The target was a bacterial DUF488 domain-containing protein.

Target sequence: MKKYQLFTVGYEGRQIDEFISYLKQFNVDKLIDIREIPLSRKRGFSKTSLRIRLEQENIEYIHIKALGSPSSIRNQLRFDWNYDNFFKSYDEHLSNNMNSVKEVLDILSKGNTCIMCFERSHEKCHRNVVADKIKEYDGNGLQIRHI

Starting nanobody, numbered sequentially along the chain: AVQLQASGGGFVQPGGSLRLSCAASGFTISSYYMGWFRQAPGKEREFVSAIDGDDGDTYYADSVKGRFTISRDNSKNTVYLQMNSLRAEDTATYYCARVTEGEGDSLYRARDYDVWGQGTQVTVSS

All structures and effects described here came from computation, and none was measured in an experiment.

## Step 1: Y33W + T58W

Y33W + T58W was predicted to improve binding over the starting nanobody. In CDR1, Tyr33 had rested against target Leu39, and the larger tryptophan covered Pro38 as well. In CDR2, residue 58 kept its backbone hydrogen bond to target Lys65. Broader nonpolar contact may explain the gain, although neither swap was tested alone. This variant became the template, the design on which further swaps were made.

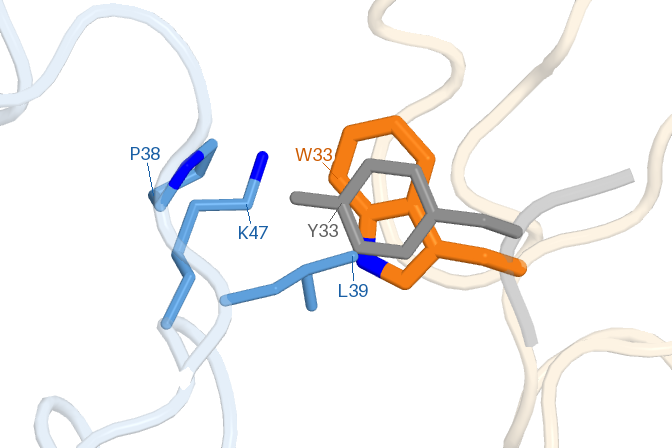
Y33W is shown with target Pro38, Leu39 and Lys47, the old side chain in gray, the new in orange and the target residues in blue. Only one of the repeated predictions is pictured each time, with dashes for its possible hydrogen bonds; the discussion ignores those that don't recur across predictions.

## Step 2: D57E

D57E improved predicted binding and was kept. Asp57 in CDR2 had formed salt bridges with target Lys47 and Lys65. Glutamate retained the bridge to Lys47 and exchanged the other for a hydrogen bond to target His63. Its extra methylene probably placed the same charge more favorably.

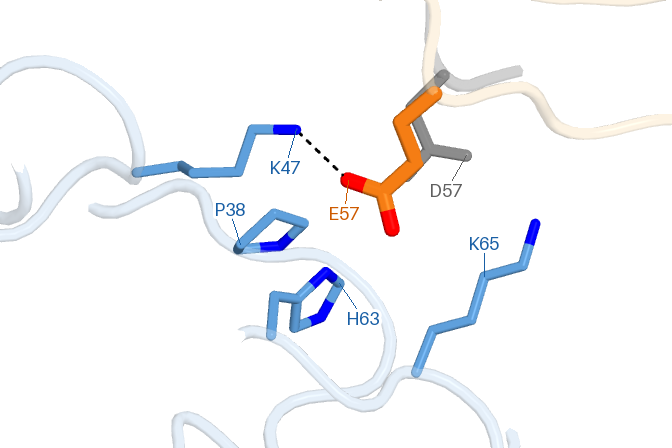
D57E is shown with target Pro38, Lys47, His63 and Lys65.

## Step 3: W58T + Y59W

W58T + Y59W was predicted to improve binding, and both swaps entered the template. The restored Thr58 still bonded to target Lys65 through its backbone. Trp59 preserved tyrosine's hydrogen bond to the target Glu36 backbone and its contact with Lys65, but leaned on Pro38 in place of Ile37. In CDR3, Gly102 gained a backbone hydrogen bond with target Arg41.

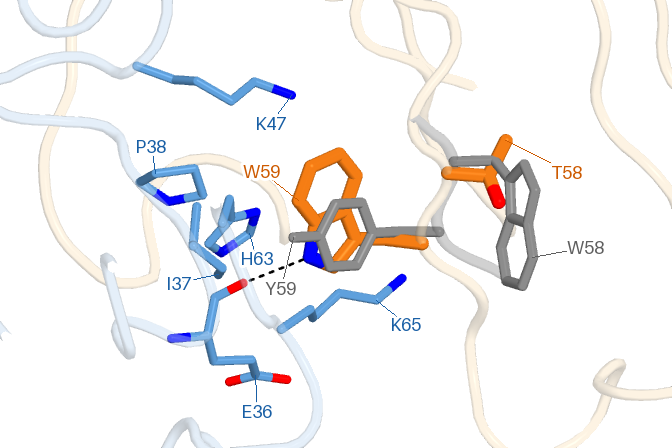
W58T + Y59W is shown with target Glu36, Ile37, Pro38, Lys47, His63 and Lys65.

## Step 4: D55G + Y108F

D55G + Y108F was predicted to impair binding severely and was discarded. Asp55 in CDR2 had paired with target Lys47, while Tyr108 in CDR3 had hydrogen-bonded to target Glu36 and lain against Ile37 and Ser71. The variant could not be placed reliably on the target. Losing the carboxylate, the hydroxyl or both may have been responsible.

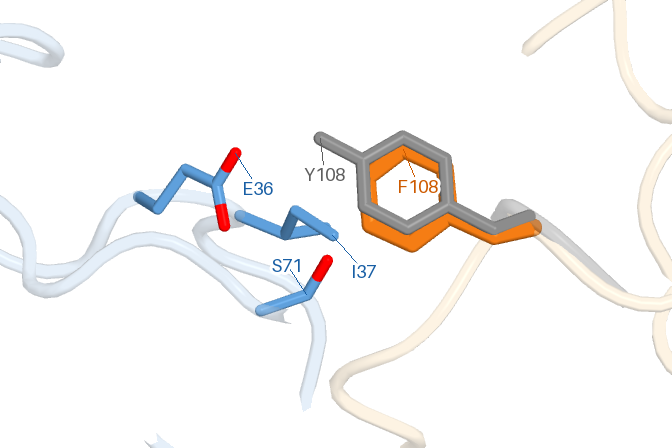
Y108F, overlaid on the template's pose, is shown with target Glu36, Ile37 and Ser71.

## Step 5: W59F + D105E

W59F + D105E greatly impaired predicted binding, so the template stood. No dependable complex emerged. Phenylalanine lacks the ring NH with which Trp59 could bond to the target Glu36 backbone. Asp105 in CDR3 had bridged target Arg74 and Arg78 while lying near Glu36, an arrangement that a longer acid might upset. The two effects could not be separated.

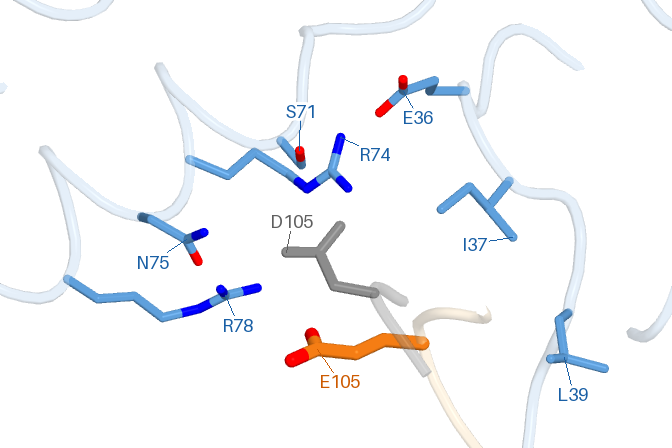
D105E, overlaid on the template's pose, is shown with target Glu36, Ile37, Leu39, Ser71, Arg74, Asn75 and Arg78.

## Step 6: E57D + D105N

E57D + D105N was predicted to impair binding sharply and was rejected. Asp57 paired with target Lys65, giving up Lys47 and His63. Neutral Asn105 lost the salt bridges to target Arg74 and Arg78 and only grazed the loop around Leu39. Binder Gly102 and Gly104 also lost their backbone bonds to that loop. The missing charge probably mattered, but the pair also reversed a favorable swap.

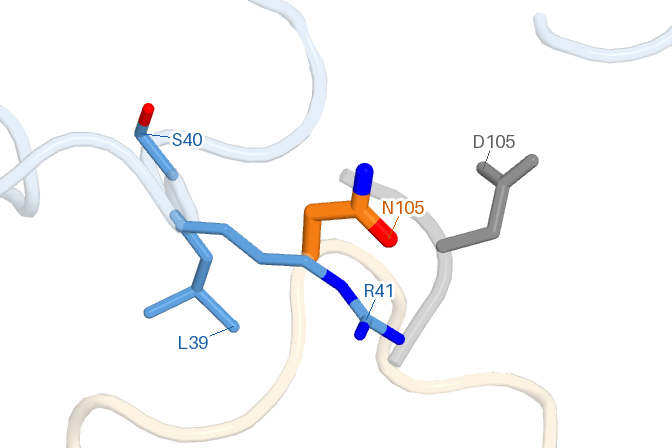
D105N is shown with target Leu39, Ser40 and Arg41, with the template overlaid on the new pose.

## Step 7: G102W

G102W strongly impaired modelled binding and was dropped. Gly102 had been hydrogen-bonded to target Arg41, backbone to backbone, and the variant had no trustworthy placement. Such a close approach of the main chains may leave little room for a side chain.

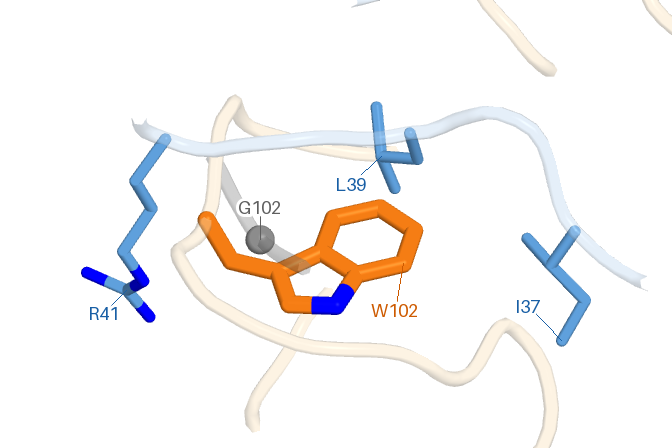
G102W, overlaid on the template's pose, is shown with target Ile37, Leu39 and Arg41.

## Step 8: S31T

S31T left predicted binding essentially unchanged and was not adopted. Neither serine nor threonine at this CDR1 position made lasting contact with the target, so the added methyl group apparently had nothing to engage.

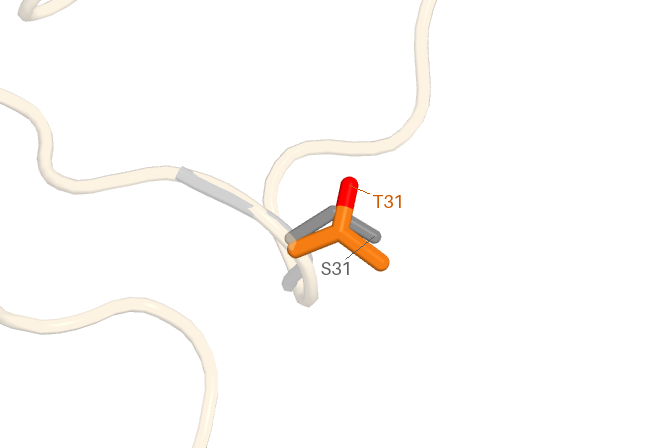
S31T is shown with no target residue near enough to draw.

## Step 9: W59Y

W59Y was predicted to impair binding, and Trp59 stayed. Tyrosine kept the bond to the target Glu36 backbone and the contact with Lys65, but lay against Ile37 instead of Pro38. In this template, the indole's contact with the proline ring seemed the more useful one.

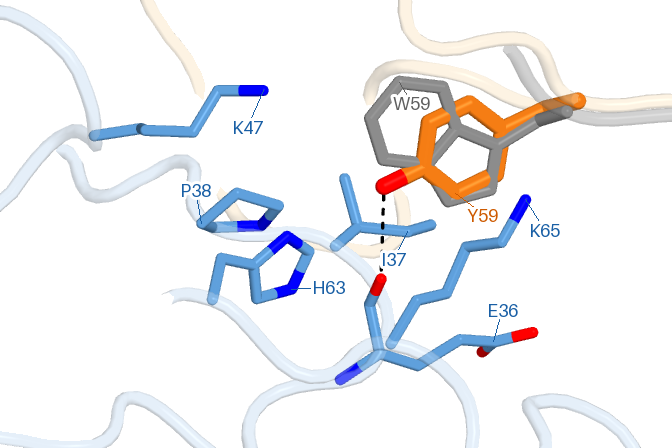
W59Y is shown with target Glu36, Ile37, Pro38, Lys47, His63 and Lys65.

## Step 10: G104N

With G104N, predicted binding was heavily impaired, and the swap was set aside. Gly104 in CDR3 had shared a backbone hydrogen bond with target Leu39, whereas the variant's position on the target was uncertain. Glycine adopts backbone angles that are costly for other residues, and the loop may have relied on that freedom.

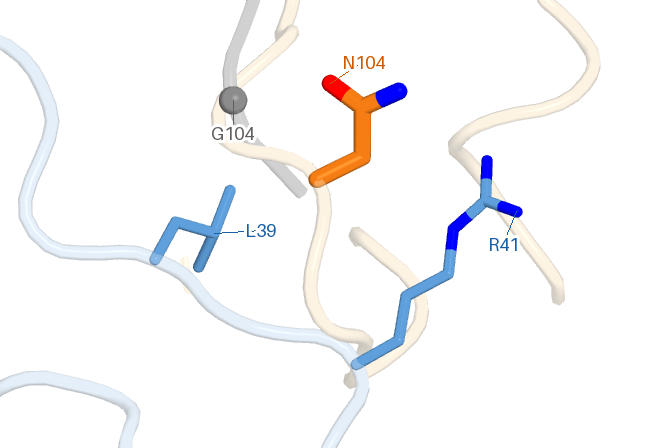
G104N is shown with target Leu39 and Arg41.

## Step 11: G102E

G102E was predicted to impair binding severely and was not kept. An acid might have complemented target Arg41, the backbone partner of Gly102, yet no reliable complex was found. Since tryptophan and glutamate fared alike, the position probably needed glycine's small size or flexibility.

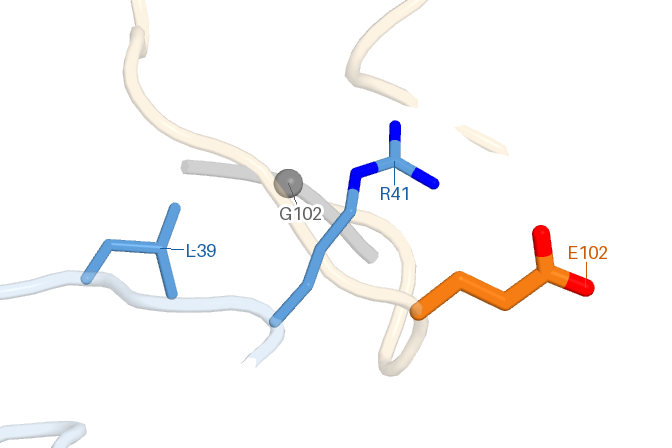
G102E, overlaid on the template's pose, is shown with target Leu39 and Arg41.

## Step 12: V99I

V99I was predicted to improve binding and joined the template. Both side chains at this CDR3 position only brushed target Leu39, so direct contact did not explain the gain. Binder Glu103 acquired a hydrogen bond to the target Arg41 backbone, suggesting that the extra bulk adjusted the loop.

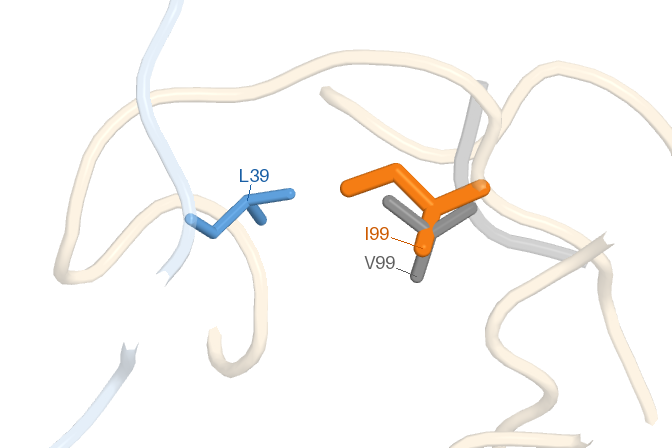
V99I is shown with target Leu39.

## Step 13: W33L + W59Y

W33L + W59Y greatly impaired computed binding and was discarded. Both tryptophans had lain against target Pro38, and neither replacement did. Leu33 met target Leu39 instead, while Tyr59 held on to target Ile37 and Lys65 but lacked the bond to Glu36. Uncovering the proline was a plausible cause.

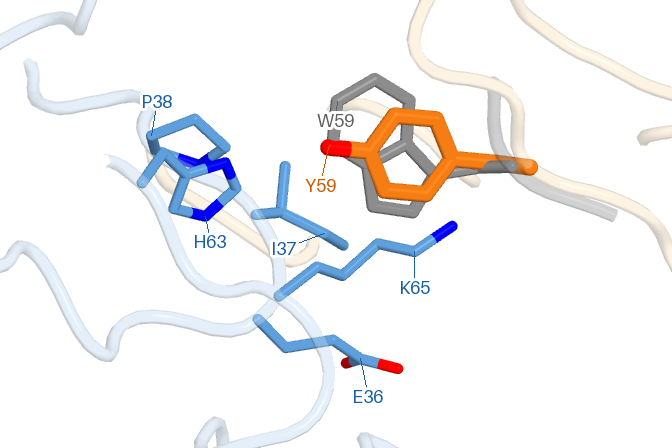
W59Y is shown with target Glu36, Ile37, Pro38, His63 and Lys65.

## Step 14: W59Y

W59Y alone, now in the Ile99 template, made little difference to predicted binding, and Trp59 was retained. Tyrosine lost contact with target Pro38 but kept the other interactions and added packing against Glu36. That addition, absent in step 9, may have compensated. The result implicated W33L, alone or together with W59Y, in the large loss of step 13.

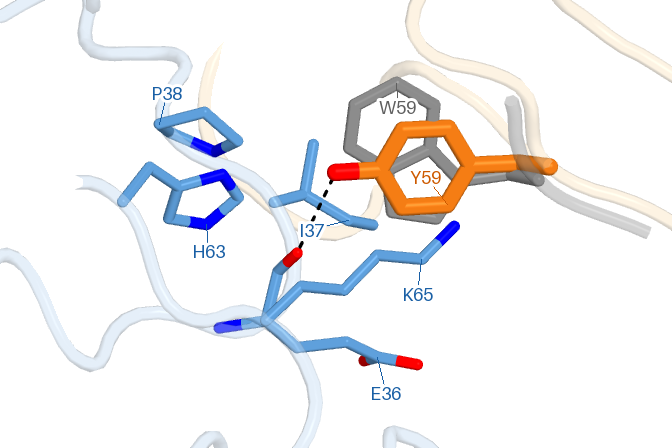
W59Y is shown beside target Glu36, Ile37, Pro38, His63 and Lys65.

## Step 15: G104R

G104R was predicted to impair binding and was rejected. Arginine formed a salt bridge with target Glu119, but approached the like-charged Arg74 and lost glycine's backbone bond to Leu39. Binder Glu103 gained a salt bridge to target Arg41 while losing its bond to that residue's backbone. The new charge pairs apparently did not repay these costs.

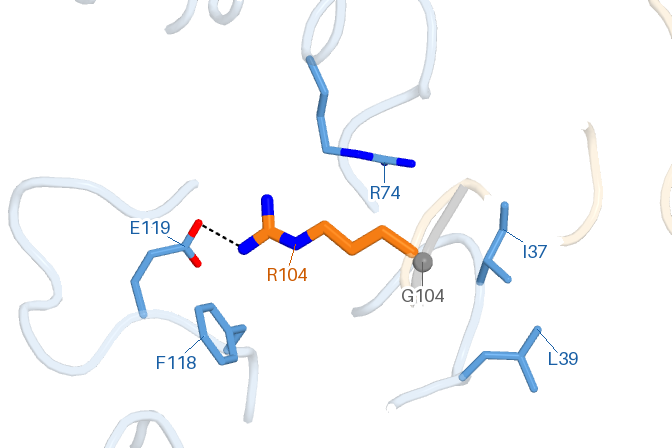
G104R is shown with target Ile37, Leu39, Arg74, Phe118 and Glu119.

## Step 16: E103P + D112F

E103P + D112F, both in CDR3, impaired predicted binding and left the template as it was. Pro103 still touched target Arg41, but lacked glutamate's hydrogen bond to its backbone and the contact with Ser40. Asp112 had only skimmed Arg41, and Phe112 found no steady partner. The contacts pointed toward the proline, although no variant isolated it.

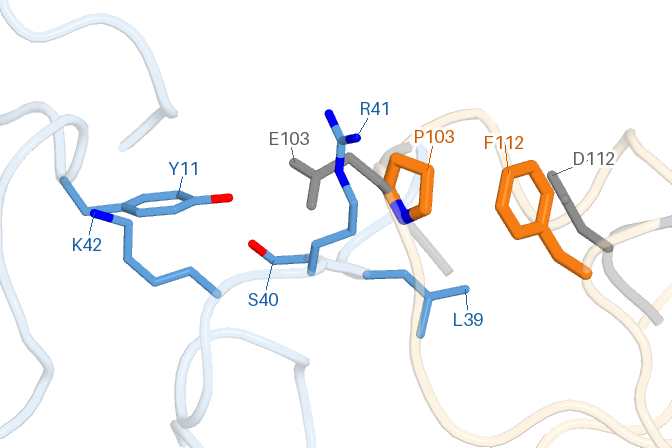
E103P + D112F is shown with target Tyr11, Leu39, Ser40, Arg41 and Lys42.

## Step 17: G104Y

G104Y was predicted to impair binding greatly and was dropped. Tyrosine made only glancing contact with target Leu39, Ser40 and Arg41, and the backbone bonds from binder positions 102 and 104 to that stretch disappeared. Binder Glu101 reached target Ser46 and Thr48, suggesting a shifted loop. Every replacement tried for Gly104 thus appeared to disturb the main-chain fit.

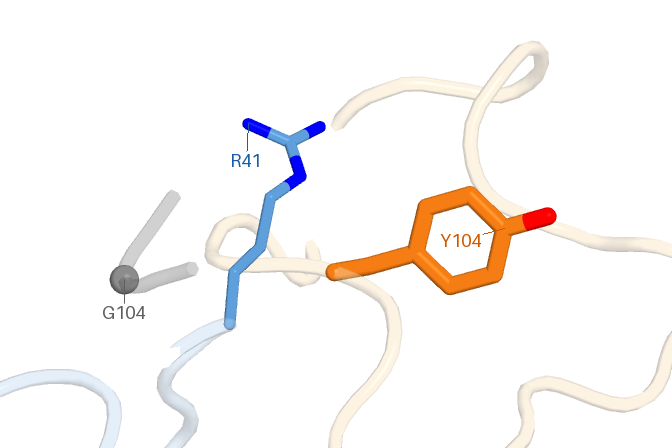
G104Y is shown with target Arg41, with the template overlaid on the new pose.

## The final design

The best design was the template from step 12, carrying Y33W + D57E + Y59W + V99I. It was predicted to bind far better than the starting nanobody, with moderate confidence in the modelled interface.

Final sequence: AVQLQASGGGFVQPGGSLRLSCAASGFTISSYWMGWFRQAPGKEREFVSAIDGDDGETWYADSVKGRFTISRDNSKNTVYLQMNSLRAEDTATYYCARITEGEGDSLYRARDYDVWGQGTQVTVSS

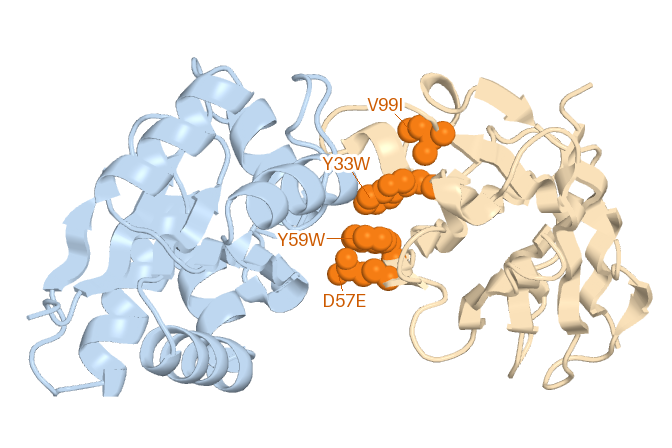
The final complex is shown with the target in pale blue, the binder in pale orange and the side chains that differ from the start as orange spheres.

The predictions favored a binder that met this target's basic residues with acids. Binder Asp52, Asp55 and Glu57 paired with target Lys47, Asp54 with Arg51, and Asp105 with Arg74 and Arg78. They also favored large aromatics around target Ile37 and Pro38: tryptophan at binder position 33, and rings able to donate a hydrogen bond to target Glu36 at positions 59 and 108. Tryptophan was the safer choice at 59, although tyrosine matched it in the final template.

In CDR3, the predictions favored Ile99 and a Gly102–Glu103–Gly104 segment hydrogen-bonded along the target backbone from Leu39 to Arg41. The clearest thing to avoid was replacing either glycine. Shrinking Trp33 or altering Asp55, Glu103, Asp105 or Tyr108 in the binder also looked unfavorable, though that evidence came from paired swaps.